# Tuning a nanobody against a Polynucleobacter VOC domain protein

The starting design is a 124-residue nanobody set against a VOC domain-containing protein from Polynucleobacter.

Target: MTKIQTHLPPEAIQLSHMGIFVNNIAVMSNYYQEVLDFRITDKGQLADVQLVFLSRNPLEHHQIVMATGRPATIDFCVVNQISFRVPNLEYLRLFQARAMSHPDTKDCVSICHGNALSIYLRDPENNRVEIFIDTPWYCEQPVREPIDLNLPDDEVMAKALASAQSRPGFCSREDWLKKMNQLMGL

Starting nanobody: QVQLVESGGGLVQAGGSLRLSCAASRRLDDLSFMAWFRQAPGKEREFVAKIWMQPVVTTYGDSVKGRFTISRDKGKNTVYLQMDSLKPEDTAVYYCAAYESGDWGGPDYGRDYWGQGTQVTVSS

A model of the two together, with the target as the first chain:
Amino acid sequence: MTKIQTHLPPEAIQLSHMGIFVNNIAVMSNYYQEVLDFRITDKGQLADVQLVFLSRNPLEHHQIVMATGRPATIDFCVVNQISFRVPNLEYLRLFQARAMSHPDTKDCVSICHGNALSIYLRDPENNRVEIFIDTPWYCEQPVREPIDLNLPDDEVMAKALASAQSRPGFCSREDWLKKMNQLMGL
Amino acid sequence: QVQLVESGGGLVQAGGSLRLSCAASRRLDDLSFMAWFRQAPGKEREFVAKIWMQPVVTTYGDSVKGRFTISRDKGKNTVYLQMDSLKPEDTAVYYCAAYESGDWGGPDYGRDYWGQGTQVTVSS
């Protein structure tokens, strides 16, 4: 028998959820409900640590678990960002408006990557959160260009196309996905 | 380093108006937002109003919506809080705050800056 199985199917393991420590679980859980429309699905306690479980997916007991006990001396985020995909530009604008209207949002910027359109925000405890859509294109990164998401759709998409075309490896997202299937042995 | 200097506080009768000013030592466009908070004796600090610099978006605390207006003058690097229909419950020290973003893509948080506060007293 060869010892090599070339690839497992992609669904053999999938990212399900993550846990974060928080200083103020009421403020943090409320923020994720009010800005990102999460629901609290359950609560718990481990000794003096309180837990709140949040999800937007009915098939997942939680996508995020918050636990009290974030050290007050931590001024650095080890996890660079938490990223959420939305279906289209209108939802991207919706979440931009929700974040910017919330008093506890610490930062909110809109960025074009050519292959994606994003907002980046800082939650009440300064964790970086990205909310994004894919564009119809691929380009080599990095591309980080400010963009006004509230321009007409065709103008926003024209800016994303121009950014992608200016980079090596420009192609349609469809062609890029063929390369990704190949990479994964599919 | 950002210095914030509040002015315009004072004593006013209920139903009256005041305008607070907060002058920043840096260009407003170098900041993410500026904001007003207030703190009455024995109470926790309360959010009052925020103005984002790009795009320009304003947000208000529930207790002041419809009565207070935040605005800016880029030429003077100053943010204003117009307070109308004042109530005794608005009595507090009002603090100006500003947030400067950290390096994008880096691990650093941004930085908060706070003014020294200005007293607003609303008599009945």

All structures and changes in binding here are computed predictions, unconfirmed by experiment. Numbering runs sequentially along each chain, not by an antibody scheme.

The nanobody sits over target residues 100–108, where a helix runs through a loop into a strand. From CDR2, Trp52 lies against target Met100, Thr105, Asp107 and Cys108, while Lys50 hydrogen-bonds to the loop's backbone. Binder Phe33, Tyr99 and Asp112 gather around target Lys106, and the middle of CDR3 spreads toward target Phe76, Asn126, Arg128 and Arg144. Each trial is made from, and compared with, the best design so far, called the reference.

## Trial 1: Y99F

Y99F ranks level with the reference, which stays in place. Removing this CDR3 hydroxyl costs the hydrogen bond to target Asn126, and the ring leaves target Lys106 while staying on Asp107. That hydrogen bond appears dispensable.

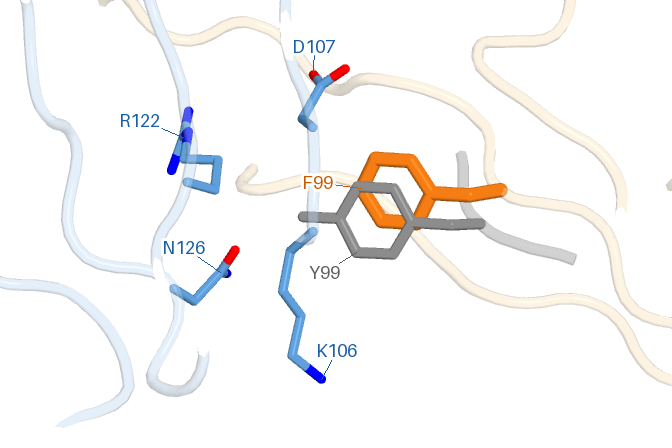
Y99F, with the old side chain gray, the new one orange, and target Lys106, Asp107, Arg122 and Asn126 blue. Here and below, any dashes link polar atoms that lie close in one sampled model; the text follows the consensus of the predictions, so the two can differ.

## Trial 2: Y109L

Y109L is predicted to be tolerated, without a gain. In CDR3, tyrosine rests against target Phe76, Cys77 and Asn126, whereas the smaller leucine only grazes that patch. The ring's packing probably contributes little overall.

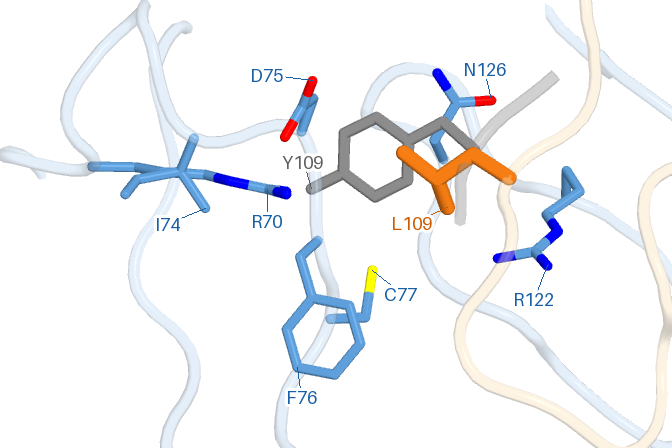
Y109L beside target Asp75, Phe76, Cys77 and Asn126.

## Trial 3: F33Y/K50T/G106P

F33Y/K50T/G106P scores far below the reference. The variant cannot be placed reliably, so only the old contacts offer clues. Binder Phe33 touches target Lys106, binder Lys50 bonds to the backbone of target Pro103 and Thr105, and the backbone of binder Gly106 bonds to target Arg128. Threonine lacks lysine's reach, and proline could distort CDR3, but no single mutation can be blamed.

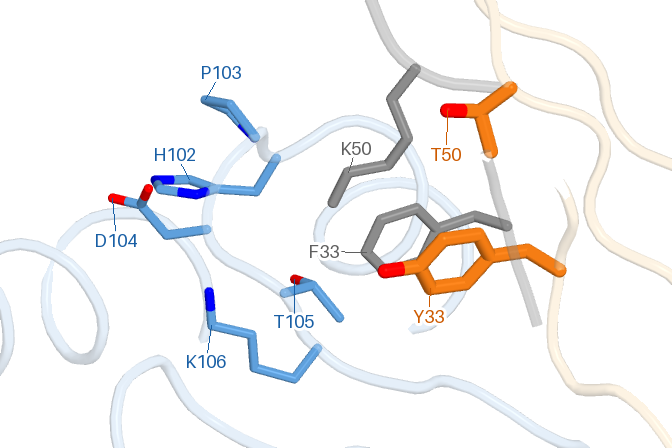
K50T and F33Y near the target stretch from His102 to Lys106.

## Trial 4: Y109W

With Y109W, the ranking hardly moves. The indole keeps tyrosine's partners and adds target Asp75, yet extra surface here seems to buy nothing.

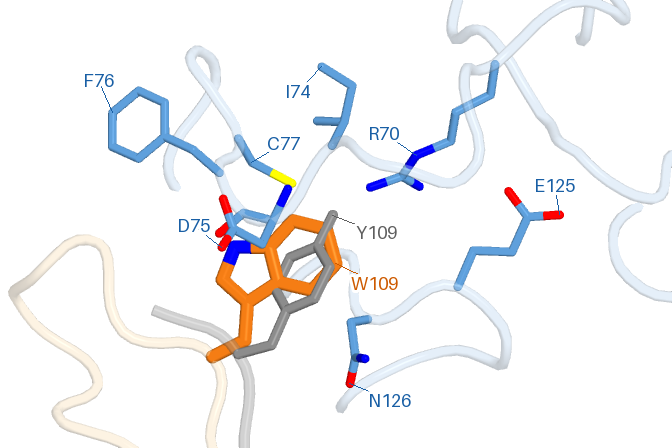
Y109W with target Asp75, Phe76, Cys77 and Asn126.

## Trial 5: P55W

P55W scores about the same as the reference. This CDR2 proline sits on target Met100; tryptophan reaches target Ile147 and Asp148 instead, while binder Tyr109 loses target Phe76. The gains and losses may simply cancel.

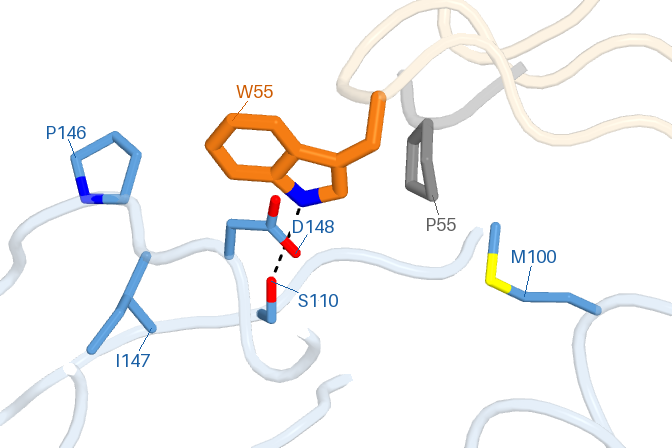
P55W with target Met100, Ile147 and Asp148.

## Trial 6: F33L

F33L leaves predicted binding essentially unchanged, so the starting design remains the reference. Both CDR1 side chains lie against target Lys106, suggesting that this contact does not require an aromatic ring.

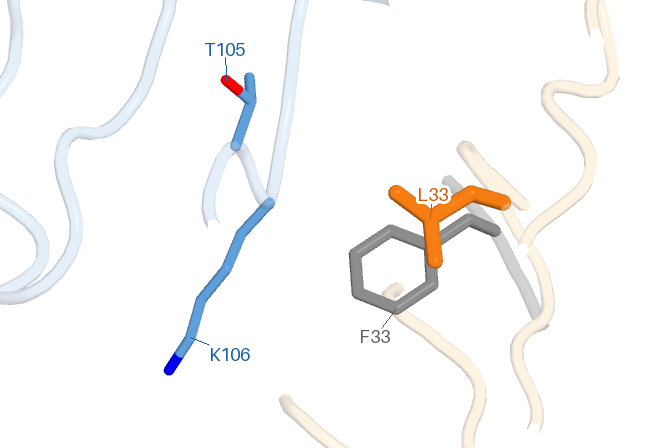
F33L next to target Thr105 and Lys106.

## Trial 7: T58I/S101K/D108R

T58I/S101K/D108R is predicted to improve binding and becomes the reference. In CDR3, Asp108 only brushes target Arg122, whereas Arg108 forms a salt bridge with target Asp75. Binder Ser101 gives up its hydrogen bond to target Asp107, and the replacing lysine finds no lasting partner. Position 58 in CDR2 has none before or after.

Elsewhere, binder Ser32 and Asp112 settle against target Asp107 and Lys106, respectively, while binder Thr59 loses its bond to the target Met100 backbone. The new charge pair is an attractive explanation, but its share cannot be separated from the accompanying mutations.

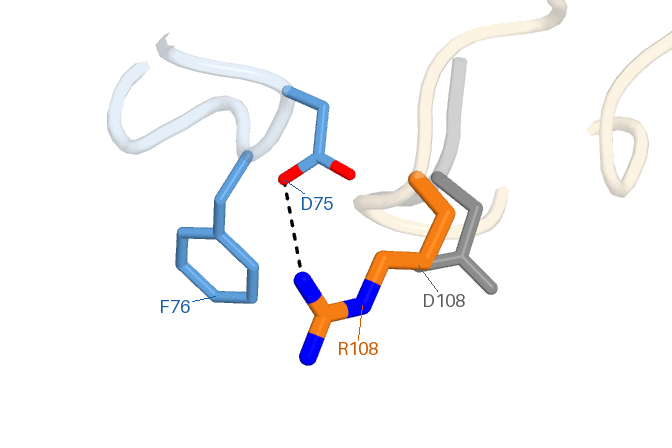
D108R with target Asp75 and Phe76.

## Trial 8: P107L

P107L ranks lower and is dropped. The CDR3 proline lies on target Phe76 and makes a main-chain hydrogen bond with target Cys77. Leucine instead meets target Arg128, its backbone bonding to Arg122. Binder Trp104 also loses target Tyr120 and Arg144, and binder Tyr109 its hydrogen bond to target Arg70. Proline's rigidity probably helps position the surrounding loop.

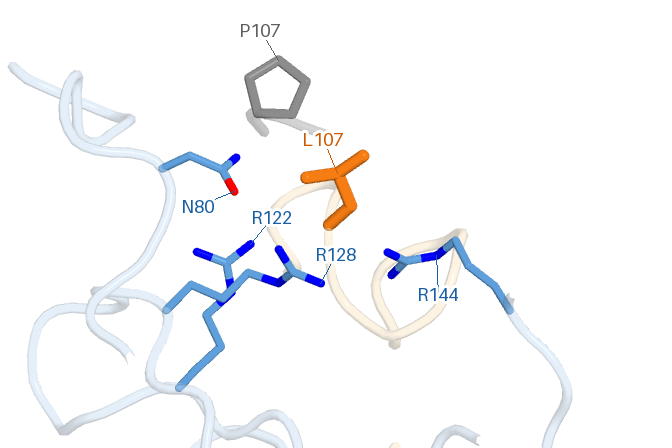
P107L, with the old binder laid onto the new pose, near target Asn80, Arg122, Arg128 and Arg144.

## Trial 9: Y109I

Y109I is predicted to be neutral and is not kept. Isoleucine loses the hydrogen bonds to target Arg70 and the Asp75 backbone, along with the Phe76 contact. It retains packing with target Asp75, Cys77 and Asn126 and adds Arg122, which may compensate.

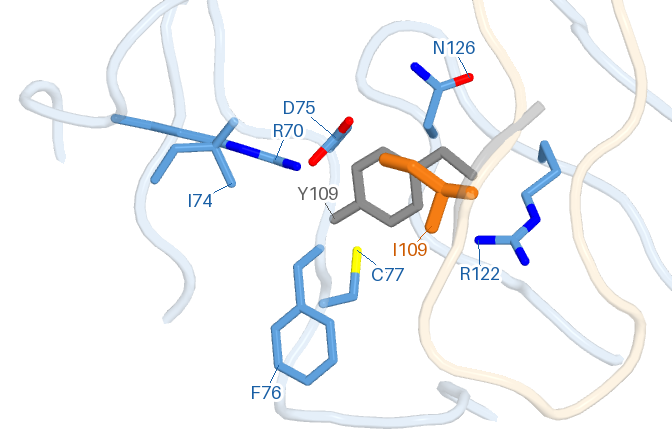
Y109I among target Arg70, Asp75, Cys77, Arg122 and Asn126.

## Trial 10: T59E/D103H/D112N

T59E/D103H/D112N is predicted to be severely damaging, and no trustworthy complex emerges. In the reference, binder Thr59 touches target Ser101, binder Asp103 skims target Arg122, and binder Asp112 forms a salt bridge with target Lys106. Neutral asparagine cannot preserve that charge pair, and glutamate may fit poorly at the helix end. Either could matter, as could the histidine.

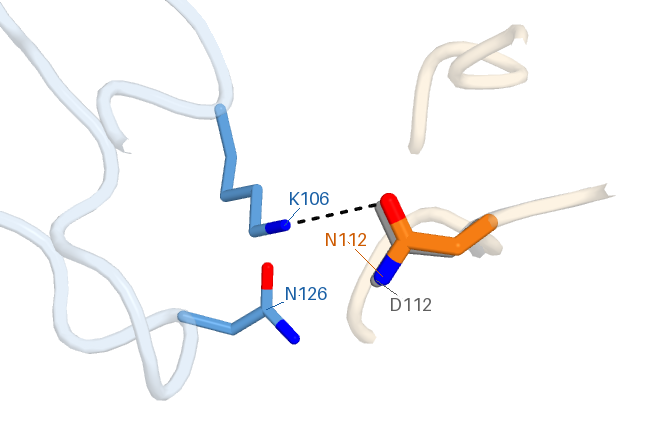
D112N with target Lys106 and Asn126.

## Trial 11: Y99T/G105F/Y109D

Y99T/G105F/Y109D, all in CDR3, is predicted to impair binding. Tyr99 covers target Lys106 and Asp107 and bonds to Asn126, whereas threonine scarcely reaches Lys106. Phe105 turns glycine's marginal contact into packing with target Tyr120 and Arg144. Asp109 leaves target Arg70 and residues 75–77, lying against target Arg122 and Asn126. Losing the ring at 99 is a plausible cost, though this trial does not isolate it.

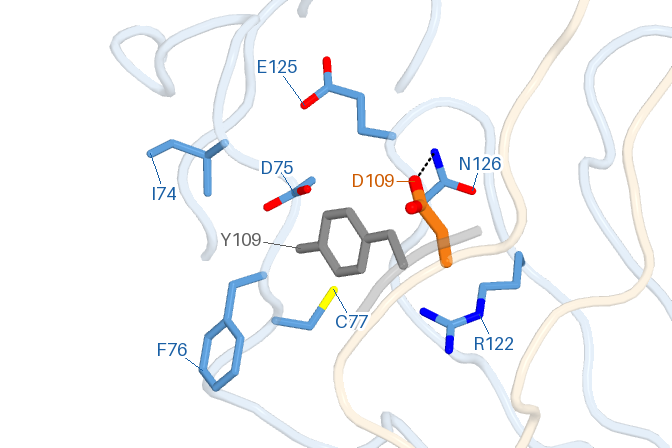
Y109D beside target Asp75, Phe76, Arg122 and Asn126.

## Trial 12: Y109D

Y109D alone scores on a par with the reference and is not adopted. Aspartate trades tyrosine's hydrogen bonds and much of its packing for a salt bridge with target Arg122. The previous decline therefore seems to involve Y99T, G105F or the combination.

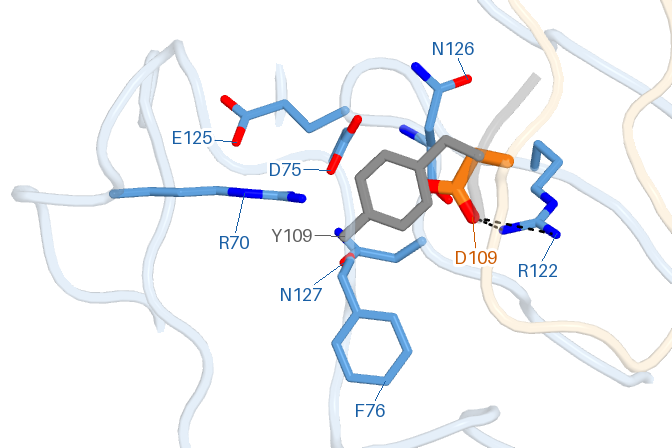
Y109D with target Arg70, Asp75, Arg122 and Asn126.

## Trial 13: W52I/G105Y/G110F

W52I/G105Y/G110F ranks far lower, with no dependable placement on the target. Binder Trp52 hydrogen-bonds to the target Met100 backbone and spans target residues 105–108. Isoleucine has neither the indole's donor nor its breadth. The CDR3 glycines make only glancing contacts, but bulky rings could disturb their loop, so the tryptophan's loss is a suspect rather than an established cause.

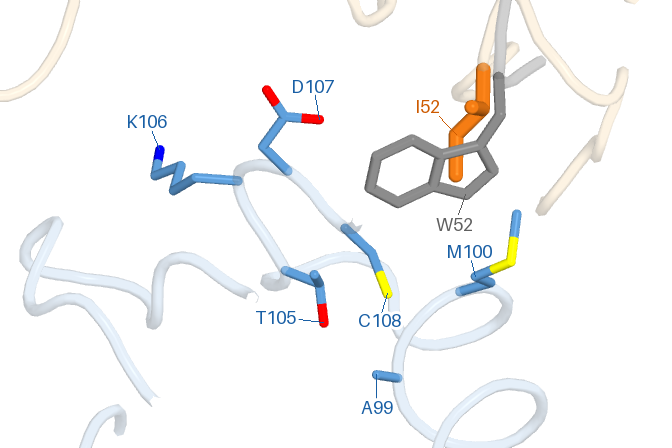
W52I against target Met100, Thr105, Lys106, Asp107 and Cys108.

## Trial 14: Y109P

Y109P scores above the reference and is carried forward. Proline keeps packing with target Asp75 and Asn126 but sheds Phe76, Cys77 and the hydrogen bonds to Arg70 and Asp75. Contacts do not explain the gain. Since leucine, tryptophan, isoleucine and aspartate are each neutral here, proline's restriction of the backbone is a reasonable guess.

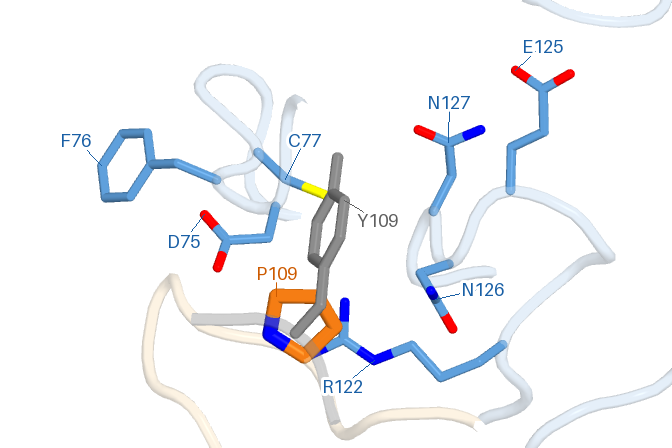
Y109P near target Asp75, Phe76, Cys77 and Asn126.

## Trial 15: G105F

G105F makes no appreciable difference to the ranking and is left behind. Glycine lightly touches target Asn80, Arg128 and Arg144, while the phenyl ring lies against Arg144. This tolerance points toward Y99T in trial 11, although the reference has since changed.

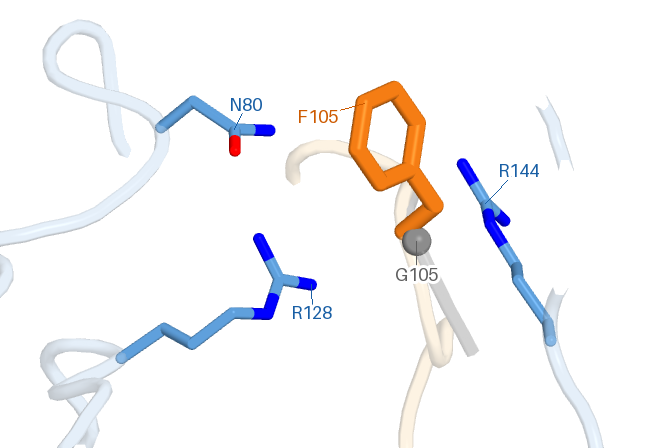
G105F with target Asn80, Arg128 and Arg144.

## Trial 16: W104P

W104P is predicted to be advantageous and is kept. The CDR3 tryptophan contacts target Ile111, Tyr120 and Arg144, whereas proline has no stable partner. Its neighbours, however, gain backbone hydrogen bonds: Gly105 to target Arg128 and Arg144, and Pro107 to target Arg122. Some packing is lost, including that of Pro107 with target Phe76. Proline may shape the loop so that its carbonyls face the arginines, outweighing the lost surface.

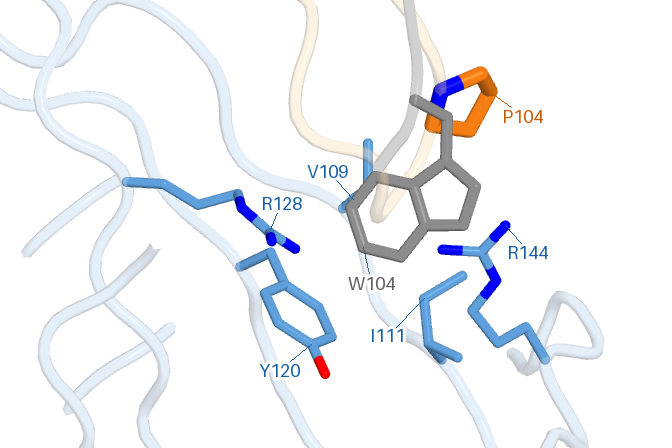
W104P near target Ile111, Tyr120, Arg128 and Arg144.

## The final design

The best design carries T58I/S101K/W104P/D108R/Y109P and ranks far above the start, with moderate confidence in its predicted interface. In this model, target Asp75 pairs with binder Arg111 rather than Arg108, another reason for caution about trial 7.

Final nanobody: QVQLVESGGGLVQAGGSLRLSCAASRRLDDLSFMAWFRQAPGKEREFVAKIWMQPVVITYGDSVKGRFTISRDKGKNTVYLQMDSLKPEDTAVYYCAAYEKGDPGGPRPGRDYWGQGTQVTVSS

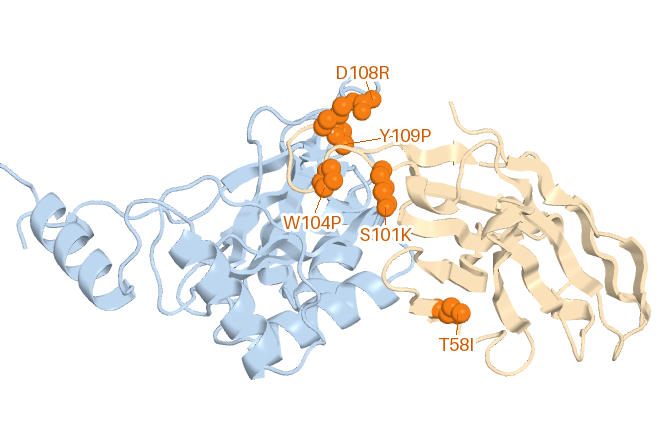
The final complex, with the target pale blue, the binder pale orange and side chains that differ from the start as orange spheres.

## What this target wants

The predictions favor retaining the modelled grip on target residues 100–108: the binder's broad Trp52, its long hydrogen-bond donor Lys50, an acid at 112 facing target Lys106, and an aromatic ring at 99, with the hydroxyl optional. Variants that abandon these rank lower, mostly far lower, although each carries other mutations. At binder position 33, leucine serves as well as phenylalanine.

In CDR3, they favor prolines at 104, 107 and 109, with the backbone of residues 105–107 meeting target Arg122, Arg128 and Arg144, and a binder arginine near target Asp75. Swapping binder Pro107 for leucine is best avoided, and larger aromatics at binder positions 55, 105 or 109 make new contacts without any predicted benefit.